# Minibinder variants against a PqqD family protein from Sphingomicrobium

Target, the PqqD family protein: MAKAPLNLTPDTRIRQNQAVPTGRVDGELMALDPKAGEVFGLDPIATIVWDRIGSGTTIAALVEAITQSHDVAPDQCLADILPFLEQAVAAGLVVVEP

Starting binder, the first parent: QSSINIPGLEIRPYGISTARLEDVREVIFGIRDMIKNDKSLSEYDREQLEKILKGLEFVAKLYGIPV

Backbone model:
Amino acid sequence: MAKAPLNLTPDTRIRQNQAVPTGRVDGELMALDPKAGEVFGLDPIATIVWDRIGSGTTIAALVEAITQSHDVAPDQCLADILPFLEQAVAAGLVVVEP
Amino acid sequence: QSSINIPGLEIRPYGISTARLEDVREVIFGIRDMIKNDKSLSEYDREQLEKILKGLEFVAKLYGIPV
């Protein structure tokens, strides 16, 4: 419906776009959107982040989940993943929920 | 080092690469040509291109695109 500008904050709720068919080649995600006519490849780090988003999370909860399994400070983790999330939302791989 | 410049392929920061489905054949041939013929290609860029190529060849097989 609406295509609002991206304004991702720790309180923003996001989920995987499960309407996008996916597959894996050597553990890296391929996303196939034949309706939009696009193909996306995610590297291993991007694939891990996308997997942890799952069916829904806040960005704050995503950061917490990543920092529990990786040795990184929460502020650094957020700074690292926000640009990926912005690109993934723009690409239609990740959906921002109201 | 060398910039990857293959028509139809976009390599974005933070781990996303993209191509239009209609360009997949052209992109595959461009990657193969660069891997074979570009002697200035760094080992890092070659490895990146080889991974992208595997993914696109898989897509080509799924869609019956001859490559």

All structures and binding effects here were computed rather than measured, and they may be mistaken.

1. The first round paired Ile16→Asn with Arg20→Leu, and computed binding went down. Both positions lay on the binder's second strand, where Ile16 had rested against target Phe84 and Gln87, while Arg20 had only grazed target Gly37 and Glu38. The model could not place the variant reliably, so its contacts were unknown. A polar amide is probably a poor substitute for a hydrocarbon beside an aromatic ring, although the two mutations were not separated. The starting binder remained the parent.

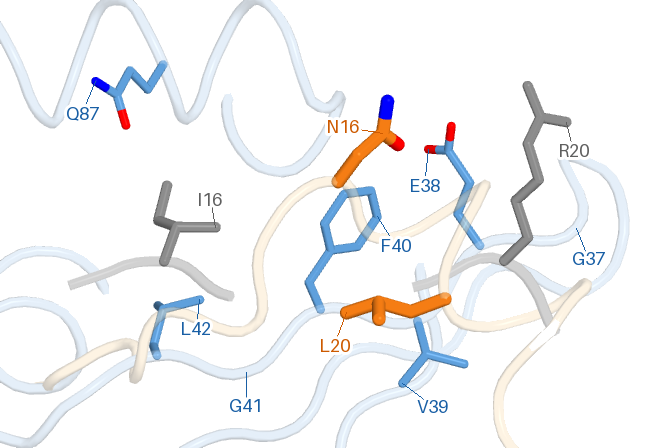
Ile16→Asn and Arg20→Leu laid onto the parent's pose, with old side chains gray, new ones orange, and target residues Gly37 to Leu42 and Gln87 blue. Each close-up shows one of several predicted models, with close polar atoms joined by dashes; a bond that most other predictions lack is treated as absent in the text.

2. Ala19→Gly on the second strand and Val59→Ile on the second helix gave a predicted loss. Both original residues had met target Val39, Ala19 through a backbone hydrogen bond and Val59 through its side chain. No dependable complex emerged for the variant. Glycine can make the same backbone bond, but its flexibility may have loosened the strand, and isoleucine may have fitted less well against Val39. Neither mutation was kept.

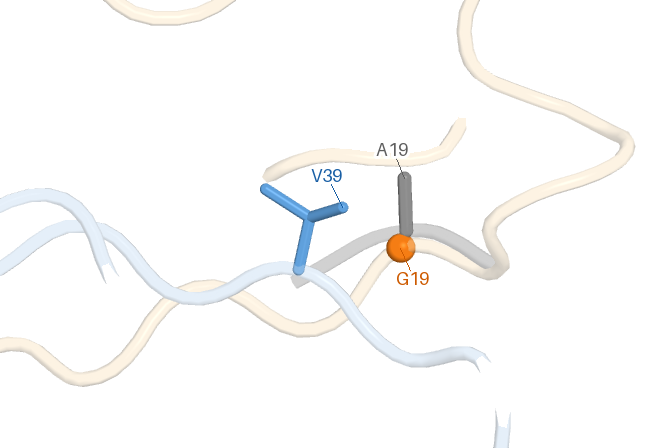
Ala19→Gly beside target Val39.

3. With Lys51→Arg and Tyr63→Phe, both on the second helix, computed binding went up sharply. Arg51 preserved the lysine's salt bridge to target Glu28 and also lay against Glu28 and Pro44. Tyr63 had scarcely reached target Leu32, whereas Phe63 settled against it. Arginine's broad, flat end offers packing surface as well as charge, and a ring without a hydroxyl suits a leucine neighbor, so either mutation could have helped. This variant became the parent.

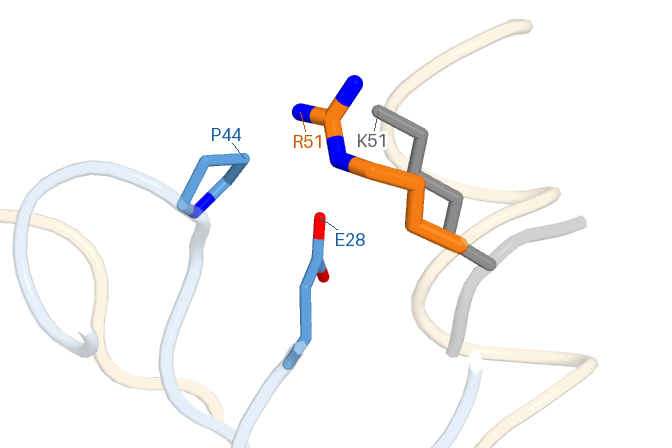
Lys51→Arg with target Glu28 and Pro44.

4. Leu21→Asp and Phe58→Leu made the design far less likely to bind, by the model. Leu21, on the binder's first helix, had formed a backbone hydrogen bond with target Gly37, and Phe58, on the second, had covered target Val25. The variant's position on the target was uncertain. Aspartate may have put a charge where a nonpolar group was needed, and leucine may have covered Val25 less fully than the ring had. The parent was retained.

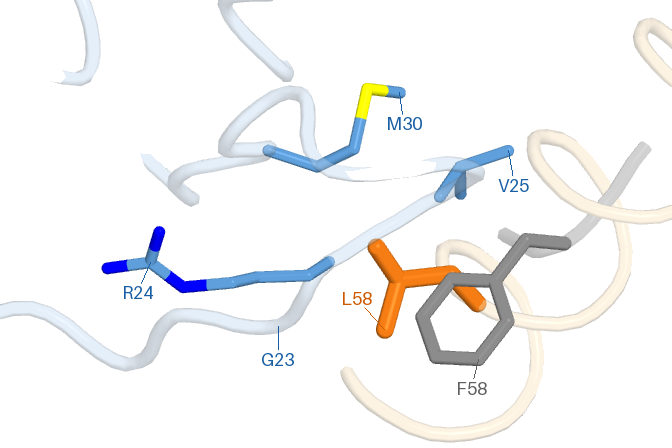
Phe58→Leu near target Gly23, Arg24, Val25 and Met30.

5. Ser17→His and Arg51→Asn left computed binding about level. On the binder's second strand, His17 kept the backbone pairing with target Gly41, added another hydrogen bond to that backbone and leaned against the glycine. Asn51 still touched target Glu28, but a neutral hydrogen bond replaced the salt bridge, and contact with target Pro44 disappeared. A gain at one site may have offset a loss at the other, or both effects may have been small. The parent did not change.

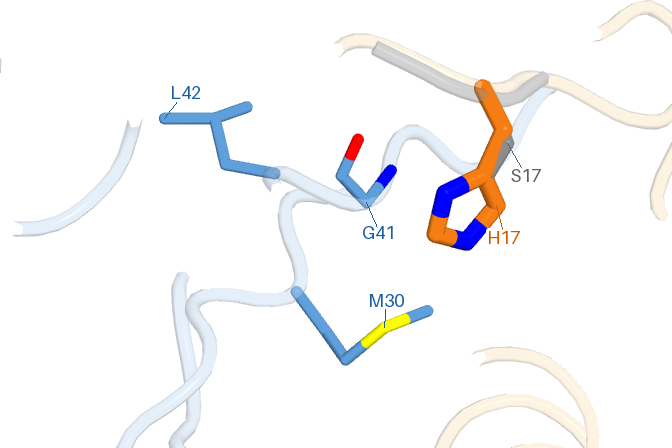
Ser17→His with target Met30, Gly41 and Leu42.

6. Tyr14→Leu together with Val59→Trp produced a large predicted loss. Tyr14, in the loop before the binder's second strand, had lain across Pro83 and Phe84 of a target helix, and Val59 had touched target Val39. The variant had no trustworthy modelled arrangement. Aromatic rings pair well with proline and phenylalanine, so leucine may have given up useful packing, while tryptophan may have been too bulky for a valine's place. The pair was dropped.

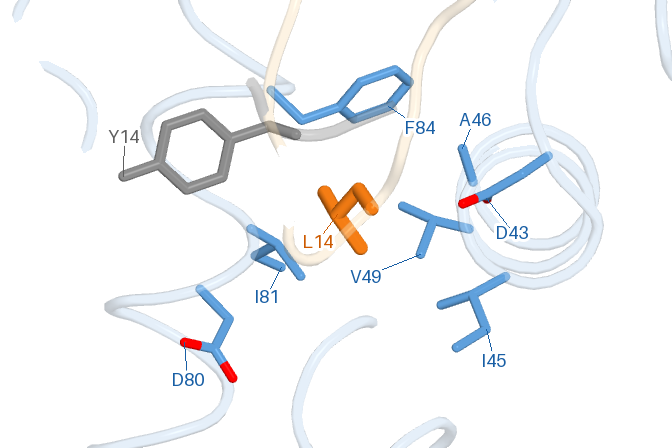
Tyr14→Leu among target residues including Asp43, Ala46, Asp80 and Phe84.

7. Ile16→Met and Thr18→Ser, both on the second strand, were predicted to strengthen binding. Met16 kept the isoleucine's contacts with target Phe84 and Gln87 and extended to Phe40, Leu42 and Ala88. Ser18 stayed against target Phe40 but lacked the threonine's hydrogen bond to the backbone of target Val39. The contacts suggested that the long, flexible methionine better filled the mostly nonpolar space between the target's strand and helix, though its effect was not isolated. Both mutations passed into the new parent.

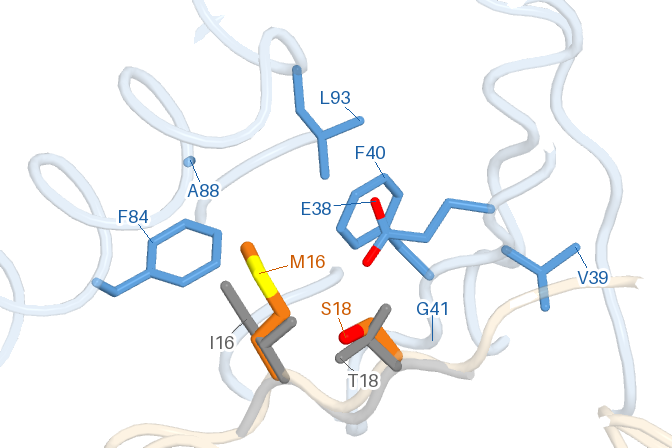
Ile16→Met and Thr18→Ser with target Glu38 to Gly41, Phe84, Ala88 and Leu93.

8. After Ala19→Val and Arg51→His, computed binding fell. Val19 maintained the backbone bond to target Val39, so its contacts revealed no defect. His51 touched target Glu28 without forming a salt bridge or reaching Pro44, and binder Met16 lost touch with target Ala88. Histidine is shorter than arginine and mostly uncharged, which may have contributed, but a cost from the bulkier valine was also possible. The parent from round 7 stayed.

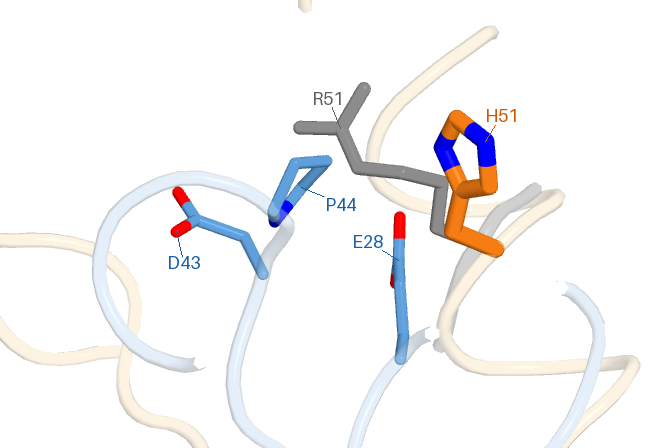
Arg51→His near target Glu28, Asp43 and Pro44.

9. Arg51→Ala and Val59→Ala, both on the second helix, were expected to weaken binding. Ala51 hardly reached target Glu28, leaving neither the salt bridge nor the Pro44 contact. Ala59 still met target Val39, while binder Met16 again parted from target Ala88. Trimming both side chains to methyl groups probably left the helix with less surface to hold the target. Neither was carried forward.

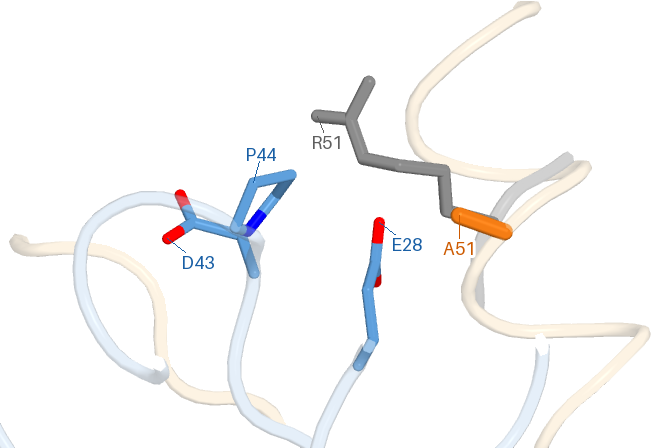
Arg51→Ala near target Glu28, Asp43 and Pro44.

10. Arg12→Ser on the first strand and Ser18→Tyr on the second brought a predicted gain. Where Arg12 had simply rested on target Gln87, Ser12 made a hydrogen bond to it. Tyr18 retained the contact with target Phe40, lay along target Glu38 and hydrogen-bonded to that glutamate. Binder Leu21 also picked up a contact with target Val39. Tyrosine plausibly suited this patch by offering a ring to the phenylalanine and a hydroxyl to the acid, but the gain could be assigned only to the pair. The variant took over as parent.

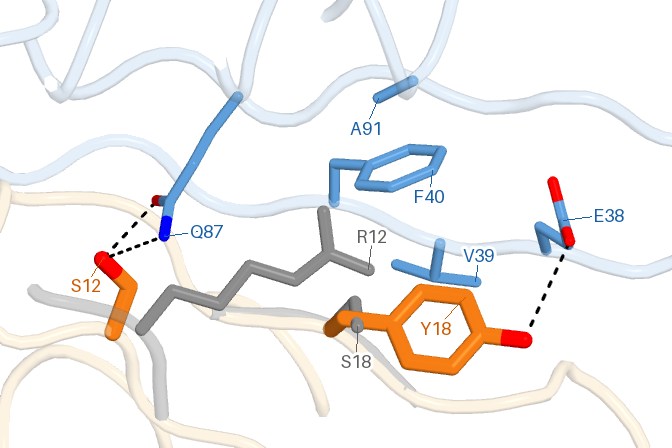
Ser18→Tyr and Arg12→Ser with target Glu38, Val39, Phe40, Gln87 and Ala91.

11. Tyr14→His and Met16→Ile made little difference to predicted binding. His14 held the loop's contacts with target Pro83 and Phe84 and added Gln87. Ile16 still met Phe84, Gln87 and Ala88 on the target helix, but no longer reached Phe40 or Leu42 on the target strand. Histidine's flat ring appeared to be a workable substitute for tyrosine, and its added contact may have balanced isoleucine's shorter reach. The parent was left as it was.

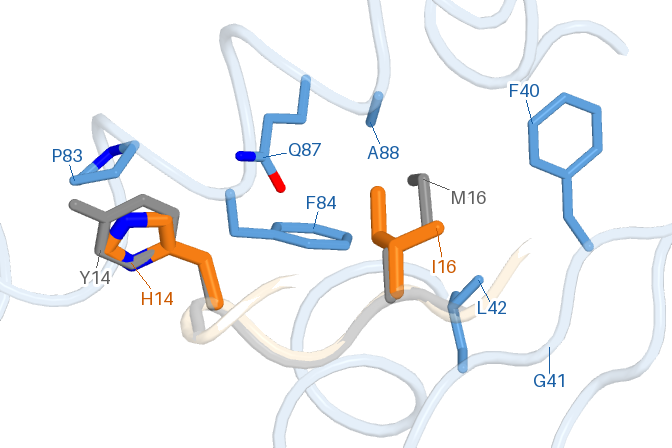
Met16→Ile and Tyr14→His with target residues including Phe40, Leu42, Pro83, Phe84 and Gln87.

12. When Met16→Ile was combined with Ala19→Val, computed binding went down. Ile16 again gave up target Phe40 and Leu42, while Val19 preserved the backbone bond with target Val39. Since isoleucine had been tolerated in round 11 and Val19 had also accompanied the loss in round 8, the valine was a reasonable suspect. Its contacts did not explain a penalty, however, and this time Ile16 had no His14 to compensate. Both mutations were set aside.

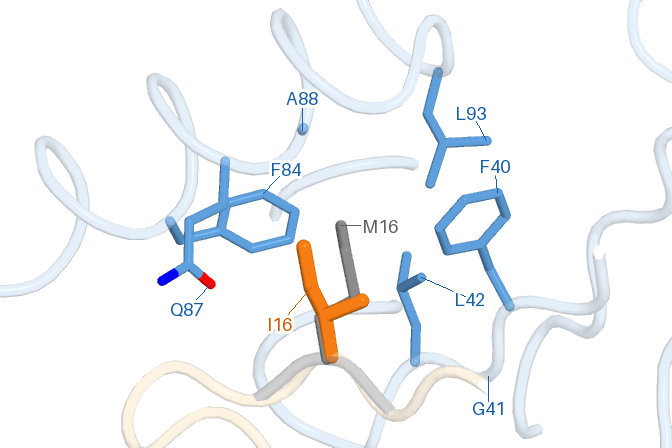
Met16→Ile among target Phe40, Gly41, Leu42, Phe84, Gln87, Ala88 and Leu93.

13. With Arg51→His and Leu56→Tyr, the design was about as likely to bind as the parent, by the model. His51 kept touching target Glu28 but lost the salt bridge and Pro44, and binder Met16 slipped away from target Ala88. Further along the second helix, Tyr56 pressed against target Met30 and Val39, which the leucine had only brushed. Binder Ser17 gained a hydrogen bond to the backbone of target Gly41, and binder Val59 reached Met30. These additions may have made up for the missing arginine. The parent was kept.

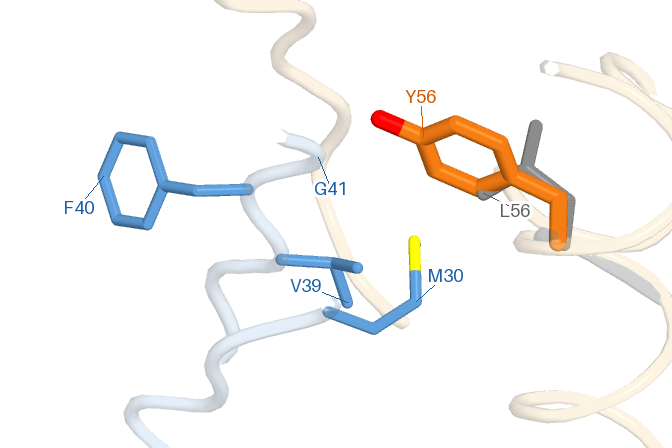
Leu56→Tyr beside target Met30, Val39, Phe40 and Gly41.

14. Leu21→Val and Val59→Phe led to a predicted loss. Val21 kept its backbone bond and packing with target Gly37, but touched Glu38 in place of Val39. At the same time, binder Tyr18 lost both its hydrogen bond and its packing with Glu38. Phe59 met the same target residues as the valine had, Leu32 and Val39, so its extra bulk found no new partner. Either change in shape could have disturbed the fit around Tyr18, and neither was adopted.

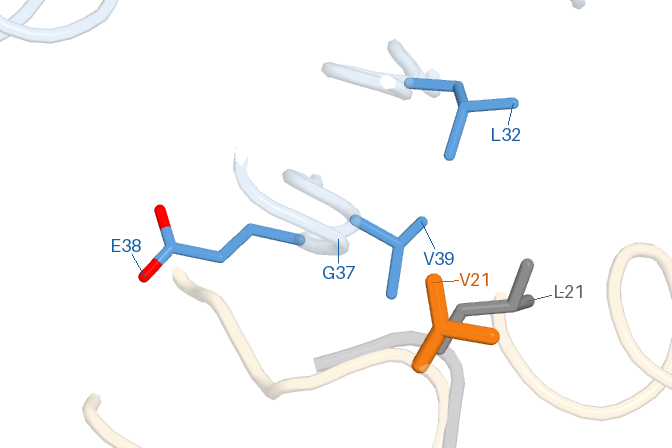
Leu21→Val with target Leu32, Gly37, Glu38 and Val39.

15. Tyr14→Trp and Gly15→Thr sent computed binding steeply down. Trp14 still lay on target Pro83 and Phe84. Thr15, at the start of the binder's second strand, kept the backbone bond with target Asp43 and added packing against it, while binder Met16 lost target Ala88. These modest changes did not account for so large a drop. Glycine may have allowed a close approach or backbone shape that threonine could not, or the larger ring may have strained the loop. The parent stood.

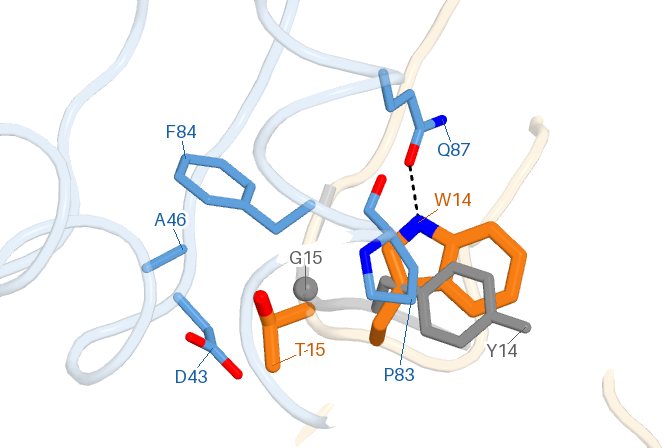
Tyr14→Trp and Gly15→Thr with target Asp43, Ala46, Pro83, Phe84 and Gln87.

16. Met16→Tyr and Ala19→Arg were predicted to weaken binding greatly. Met16 had nestled among target Phe40, Leu42, Phe84, Gln87 and Ala88, and Ala19 had paired with the backbone of target Val39. The model found no convincing placement for the variant. A rigid tyrosine may not have fitted the space that methionine occupied, and a long, charged arginine may have obstructed the strand pairing. The mutations were discarded.

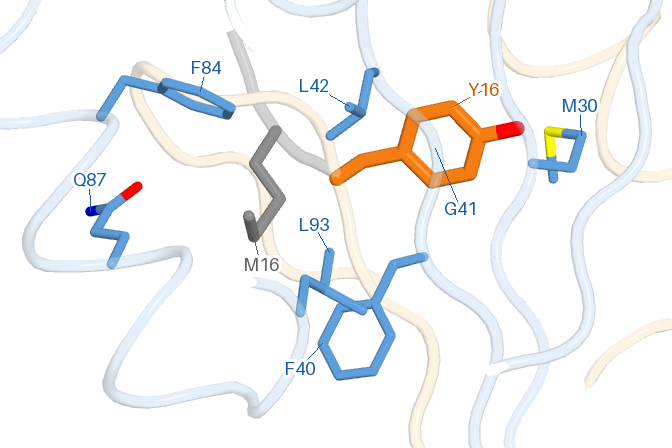
Met16→Tyr laid onto the parent's pose, with target residues including Phe40, Leu42, Phe84 and Gln87.

The best design overall was the parent made in round 10, whose predicted binding was far better than that of the start. It carried Arg12→Ser, Ile16→Met, Thr18→Tyr (by way of serine), Lys51→Arg and Tyr63→Phe.

Final binder: QSSINIPGLEISPYGMSYARLEDVREVIFGIRDMIKNDKSLSEYDREQLERILKGLEFVAKLFGIPV

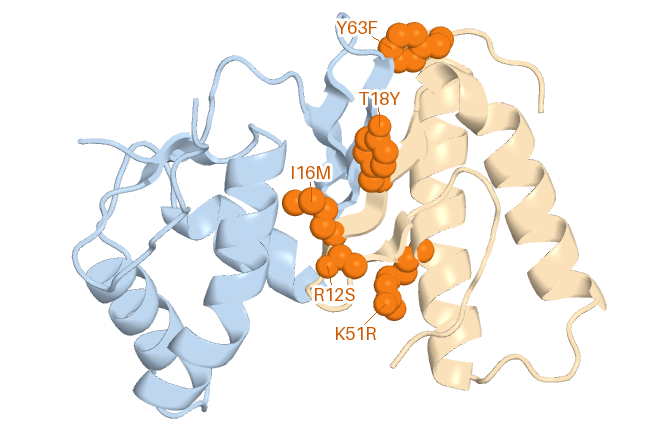
The whole final complex, with the target pale blue, the binder pale orange and the side chains that differ from the start as orange spheres.

The predictions favored a binder that paired a strand with the target's own. In the confidently modelled final interface, the backbones of binder Gly15, Ser17, Ala19 and Leu21 bonded to target Asp43, Gly41, Val39 and Gly37, respectively. Around this pairing, the favored side chains were a flexible, nonpolar methionine at 16, bridging target Phe40 and Phe84, and a tyrosine at 18, meeting target Glu38 and Phe40. A moderately sized ring at 14, tyrosine or histidine, suited target Pro83 and Phe84, and a small polar serine at 12 suited target Gln87.

On the binder's second helix, the favored design set positive Arg51 and Lys54 opposite target Glu28 and Asp26, although Arg51 could be replaced with little predicted cost when other contacts were added. Nonpolar Phe58 covered target Val25, and compact Val59 met target Leu32 and Val39.

The predictions argued against replacing the binder's small Gly15 and Ala19, changing Leu21 or Phe58, resizing Val59, or placing asparagine or tyrosine at 16 and leucine or tryptophan at 14. Because every mutation came with a partner, each of these preferences remained an inference from paired changes.